Minibinder variants against a heme NO-binding domain protein

The target is a heme NO-binding domain-containing protein from Bacteroidia.

Target sequence: MKGIFFTEFLEMIEKEYGIILTEKIISDLGVGNNGVYEATADYPYDQFVELCSLLSSEVKSSVPDVAKNFGEYLFSRLVILFRPSFAGNSSIFDFLGQIDDFIHEKIKERFTTIEIPRFRAIQINESTFQVSYQTENLLIHLAIGLFMGCQRFFNEEITLNTEFISEKSKLVCFTLSKSQVLV

Starting binder: GPSLEELNRAFDNIIAKLAEDESPEAREILEEVREEAKAVVAEKMAKSEVTLNALKRLLRALIYFFMKDPKLKEARDRLLEKADELVEEVIRAQ

A model of the two together, with the target as the first chain:
Amino acid sequence: MKGIFFTEFLEMIEKEYGIILTEKIISDLGVGNNGVYEATADYPYDQFVELCSLLSSEVKSSVPDVAKNFGEYLFSRLVILFRPSFAGNSSIFDFLGQIDDFIHEKIKERFTTIEIPRFRAIQINESTFQVSYQTENLLIHLAIGLFMGCQRFFNEEITLNTEFISEKSKLVCFTLSKSQVLV
Amino acid sequence: GPSLEELNRAFDNIIAKLAEDESPEAREILEEVREEAKAVVAEKMAKSEVTLNALKRLLRALIYFFMKDPKLKEARDRLLEKADELVEEVIRAQ
Repeated sequence: MKGIFFTEFLEMIEKEYGIILTEKIISDLGVGNNGVYEATADYPYDQFVELCSLLSSEVKSSVPDVAKNFGEYLFSRLVILFRPSFAGNSSIFDFLGQIDDFIHEKIKERFTTIEIPRFRAIQINESTFQVSYQTENLLIHLAIGLFMGCQRFFNEEITLNTEFISEKSKLVCFTLSKSQVLV
Repeated sequence: GPSLEELNRAFDNIIAKLAEDESPEAREILEEVREEAKAVVAEKMAKSEVTLNALKRLLRALIYFFMKDPKLKEARDRLLEKADELVEEVIRAQ
């Protein structure tokens, strides 16, 4: 996983719980970097799982809920970092329809060495959008949190369904559905 | 960017400010923090790896590591709350 995820996670802990808990968690993680991560460098996925598990134990929240909370926080950070891409009157589906260009033009520009996840984003019809990609189990919950943050930002009610397409390849599909409006 | 000499003086000042109104035991441990901070900063300077965030993280980690005694928990927590502000104050004065 890229170092930016660790930096943002530690900043989230500090903001939500304070410096003392953050320092305890960094110490308990025991990797010897003092919580200093290079944004574009690669770090073990299992180190991120351990970080989530340490926070989970400290705040008595499930690991899935920790990951969802981080996803929501991370979306708010993306809005701040890439504000021009979120300007105007875009909807969730308008944003998701541009997510491939957003990743390739904005994320790659800033993080030139980042490996882009294999994903597909497609609008099925006026009320249904699908995003599928290859991911680990913890990152499913992070992605749910990202969609929750997106829903909050655009102030839209969306039903989210999560389905494994292939457990062997860890391919997951998120189906976002707008509420039916009876006219 | 700051020289090694400037960073060493900055950490001397930071430790002096942290040691104000602390017990003799806490002050003695802060001298160990000071010596280790200088050694790590010298290593980081040689690799061009010194940032404001890295210095803040270093100071917090050293305070937390060296002040392990449960009897010092209140002093440790107090010093952790001051650390970032003092790093910013002293480094920006450079």

All structures and outcomes here are computed predictions, and no binding has been measured.

1. The first design combines L58G and Y64R in binder helix 3 with D77E in helix 4. Predicted affinity decreases relative to the starting binder, which remains the reference. Neither binder is placed reliably on the target, so contacts cannot explain the decline, and no single mutation can be blamed.

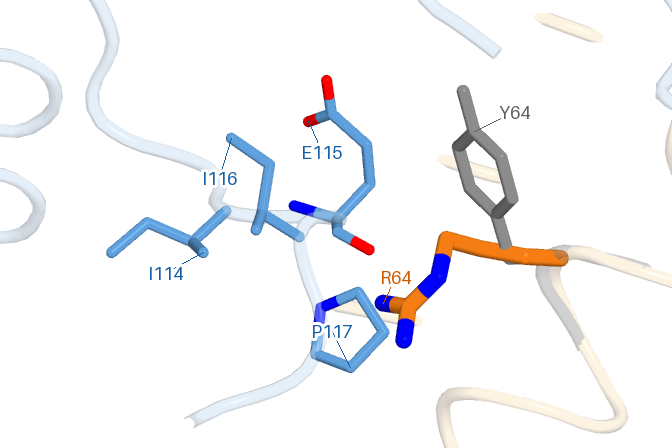
Y64R near target I114, E115, I116 and P117, with the starting binder overlaid on the variant's pose (old side chain gray, new one orange, target residues blue). Each close-up shows one of several predicted models, with close polar atoms joined by dashes; a bond that most other predictions lack is treated as absent in the text.

2. R57L and R60Q in helix 3, together with D77L in helix 4, are expected to reduce affinity. Three charged side chains become neutral, but the binding position is uncertain before and after, leaving no contacts to compare. The starting binder stays as the reference.

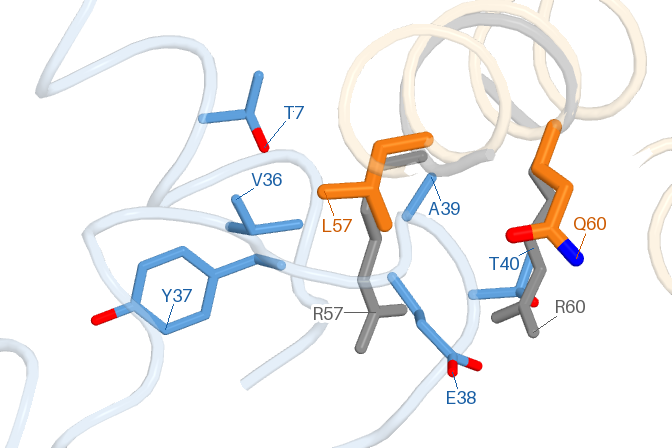
R57L and R60Q near target T7, V36, Y37 and E38, with the starting binder overlaid on the variant's pose.

3. R57L alone is expected to hurt, and is dropped. Again there is no dependable model of the complex, though the single mutation suggests that arginine suits this position better than leucine.

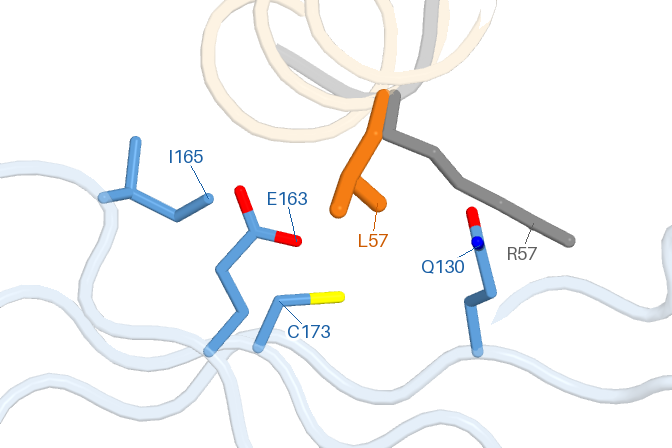
R57L near target Q130, E163, I165 and C173, with the starting binder overlaid on the variant's pose.

4. With L62F in helix 3, the modelled interface improves. The binder now takes a defined position, in which F62 just grazes target N34. So light a contact hardly explains the gain, and the larger ring may instead help to seat the helix. This design becomes the reference.

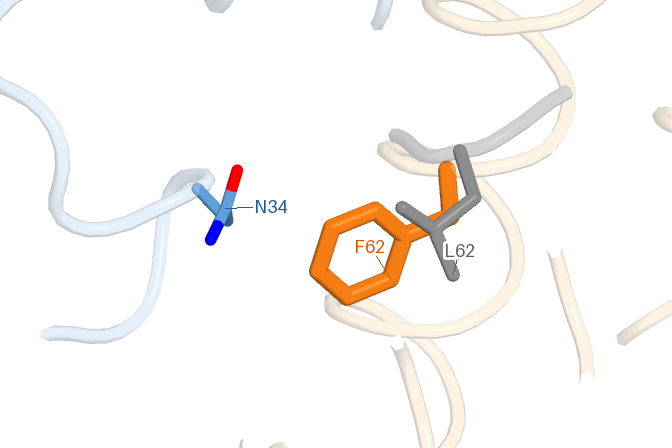
L62F beside target N34.

5. A61N in helix 3 is predicted to diminish binding sharply. In the reference, A61 rests against target N34 and makes a backbone hydrogen bond to target E23. With asparagine the binder has no reliable placement, possibly because this close approach leaves room for little more than a methyl group. Alanine stays.

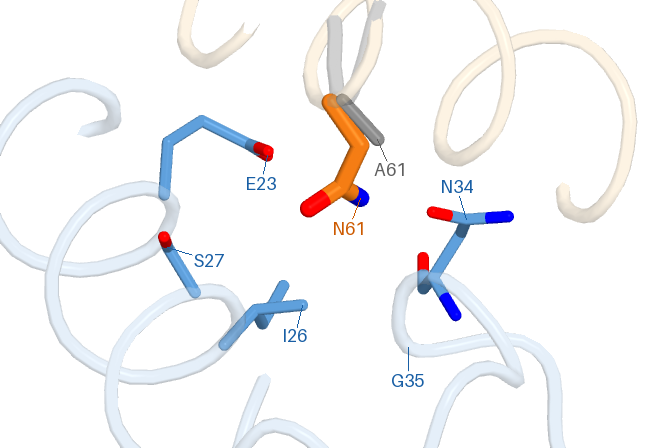
A61N among target E23, I26, S27, N34 and G35.

6. Predicted affinity decreases greatly with A54L, also in helix 3. A54 lies against target V36, whereas the leucine design fails to settle into a clear binding position. Although leucine is a natural partner for valine, its branched end may fit poorly here. The reference is unchanged.

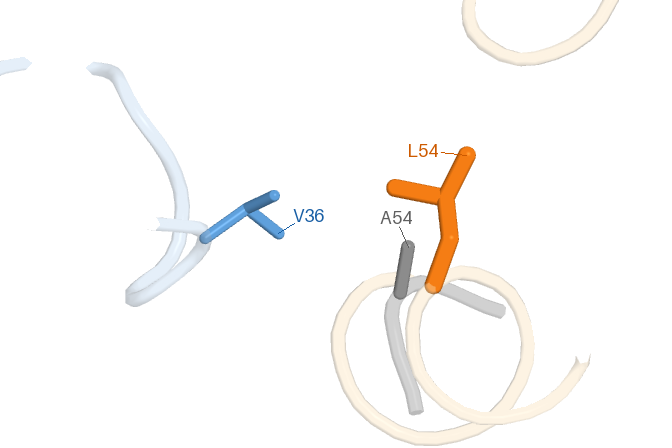
A54L beside target V36.

7. L58V, one turn further along helix 3, is expected to reduce affinity substantially. L58 contacts target N34 and V36, and with valine the complex becomes uncertain. Valine is also hydrophobic, but it is shorter and less favorable in a helix, so lost reach or helix stability could be responsible. Leucine is retained.

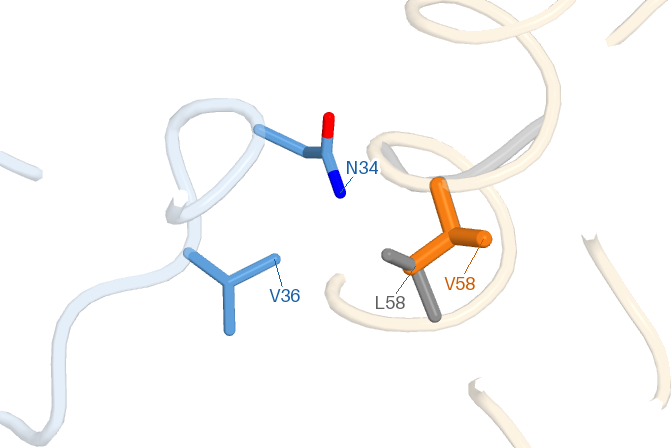
L58V with target N34 and V36.

8. With D77V in helix 4, the modelled interface deteriorates badly. D77 sits against target I20, but the valine design cannot be placed with confidence. The hydrophobic neighbor does not explain a preference for aspartate, which may have a role within the binder itself. The mutation is discarded.

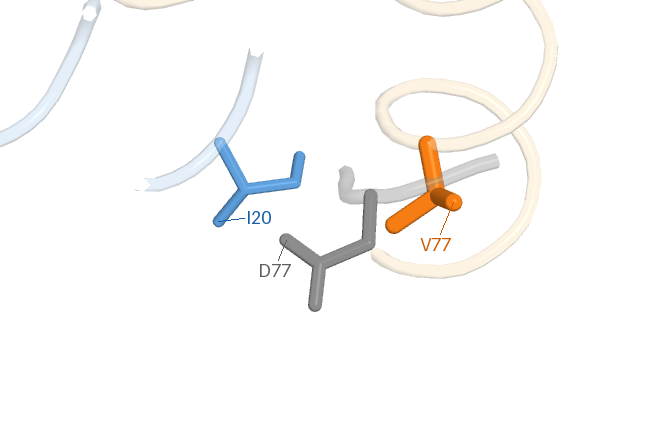
D77V beside target I20.

9. F65K in helix 3 is predicted to boost binding strongly. Neither side chain holds a consistent target contact in this comparison. Elsewhere, binder K44 in helix 2 gains a salt bridge to target E38, while binder R57 loses its packing against target V36. The benefit therefore looks indirect, perhaps because a positive charge suits this glutamate-rich surface better than an unengaged aromatic ring. The reference now carries L62F and F65K.

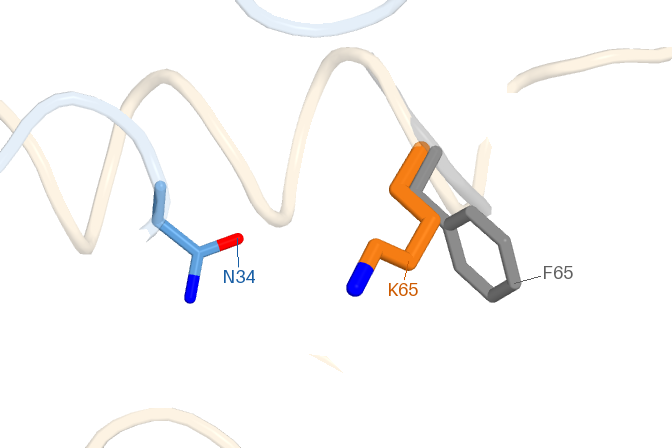
F65K near target N34.

10. N53E in helix 3 leaves predicted affinity about the same. N53 only brushes target T7 and E11. Its replacement puts a negative charge near target E11, while binder R57 gains packing against target L10. Repulsion and added packing may offset one another. The reference keeps N53.

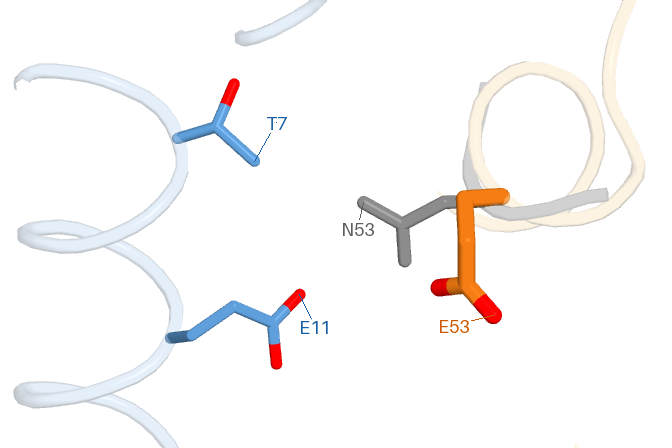
N53E with target T7 and E11.

11. F11I in helix 1, combined with A54Q and R60A in helix 3, is expected to enhance affinity. Binder position 11 has no persistent target contact before or after. Q54 keeps alanine's contact with target V36, so size alone is unlikely to explain the A54L result. A60 gives up arginine's salt bridges to target E14 and E23 and its packing against target I19, but still touches E23. Meanwhile, binder K56 gains salt bridges to target E11 and E14, and binder R57 gains one to target E23. Shortening residue 60 may let these neighbors take over the acidic patch, although the three mutations' effects cannot be separated. All three enter the reference.

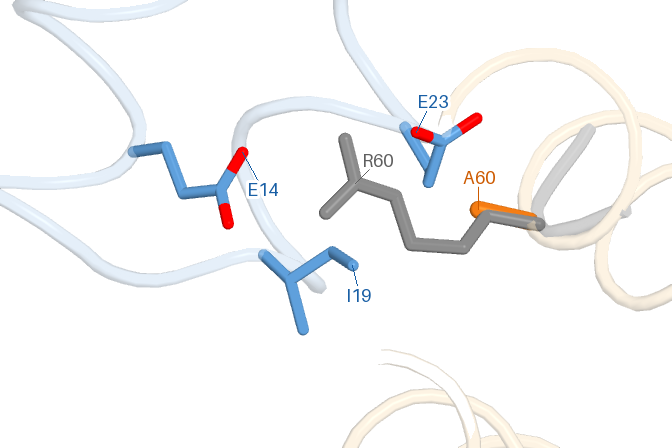
R60A with target E14, I19 and E23.

12. Y64W in helix 3 makes little difference to predicted affinity. Both aromatic side chains lie across target E23, K24 and S27. Tryptophan adds a hydrogen bond to target S27, but the backbone hydrogen bond between binder A61 and target E23 disappears, plausibly an even trade. Tyrosine stays in the reference.

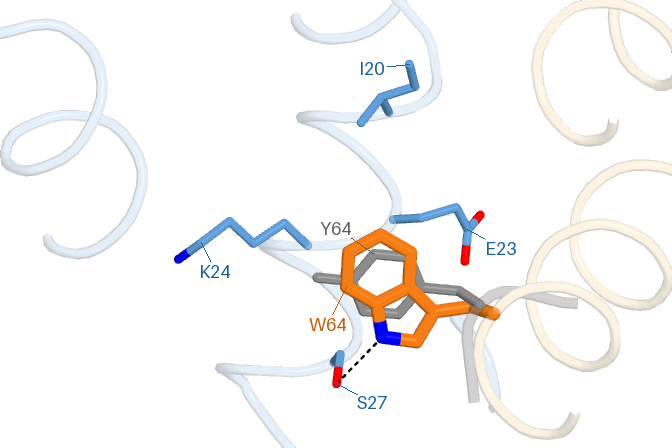
Y64W with target I20, E23, K24 and S27.

13. This design combines R57Q and L58V in helix 3 with L80R in helix 4, and the modelled interface deteriorates severely. In the reference, R57 forms salt bridges to target E14 and E23 and touches G35, L58 meets target V36, and L80 covers target I20 and E23. The variant has no trustworthy binding position. Glutamine cannot form those salt bridges, and arginine brings charge to a packing site, but L58V was already damaging alone, so each mutation's share is unknown. None is kept.

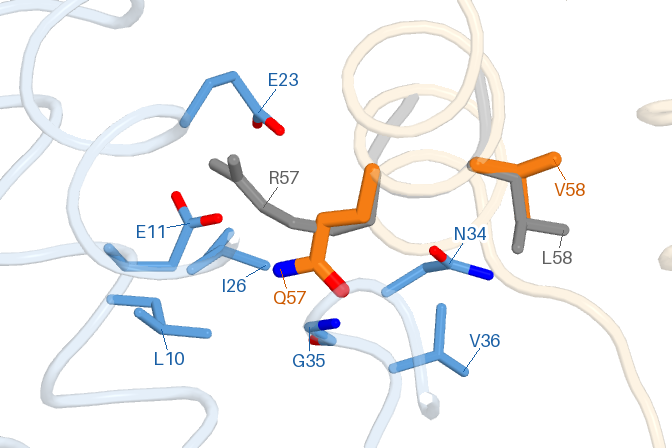
R57Q and L58V near target E11, E23, N34, G35 and V36.

14. L80K on its own is expected to hurt considerably. Leucine's contacts with target I20 and E23 give way to an uncertain complex. Lysine might in principle pair with the glutamate, but the result suggests that nonpolar packing against target I20 matters more. The reference retains L80.

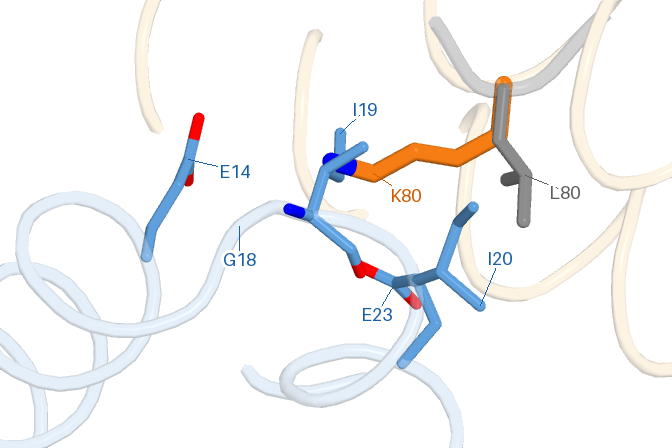
L80K near target E14, I19, I20 and E23.

15. With A61V in helix 3, predicted affinity decreases steeply. Valine preserves both the backbone hydrogen bond to target E23 and the contact with target N34, while binder N53 loses a hydrogen bond to target E11. These contacts explain little of so large a drop. Taken with A61N, it suggests that extra bulk here disturbs the seating of the helix. Alanine is kept.

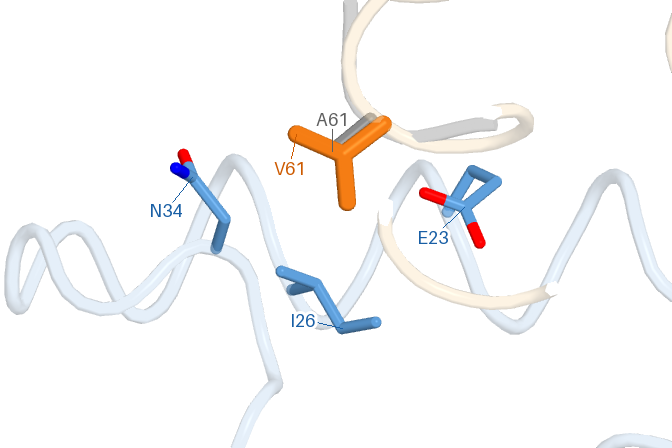
A61V with target E23, I26 and N34.

The best design overall is design 11, which carries F11I, A54Q, R60A, L62F and F65K. Its interface is modelled with confidence, and its predicted binding is far better than that of the starting binder.

Final binder: GPSLEELNRAIDNIIAKLAEDESPEAREILEEVREEAKAVVAEKMAKSEVTLNQLKRLLAAFIYKFMKDPKLKEARDRLLEKADELVEEVIRAQ

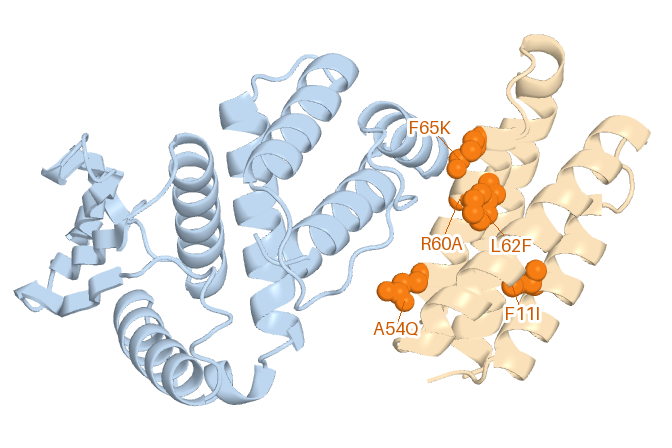
The whole final complex, with the target pale blue, the binder pale orange and side chains that differ from the start as orange spheres.

Against this target, the predictions favor an interface carried by binder helix 3, with positive side chains facing the target's glutamates. Binder K56 pairs with target E11 and E14, R57 with target E14 and E23, and K44, from helix 2, with target E38. Lysine is strongly preferred to phenylalanine at binder position 65, and in the final model it hydrogen-bonds to target N34. Position 60 can be alanine when its neighbors supply the salt bridges.

The favored packing uses binder Q54 and L58 against target V36, a small A61 and an aromatic F62 against target N34, and tyrosine or tryptophan at 64 across target E23, K24 and S27. From helix 4, D77, L80 and E81 gather around target I20.

The predictions argue against enlarging binder A61, shortening L58 to valine, or placing leucine at 54 or 57, valine at 77 or lysine at 80. Positive charge appears useful around the acidic patch, provided it does not replace the nonpolar packing beside it.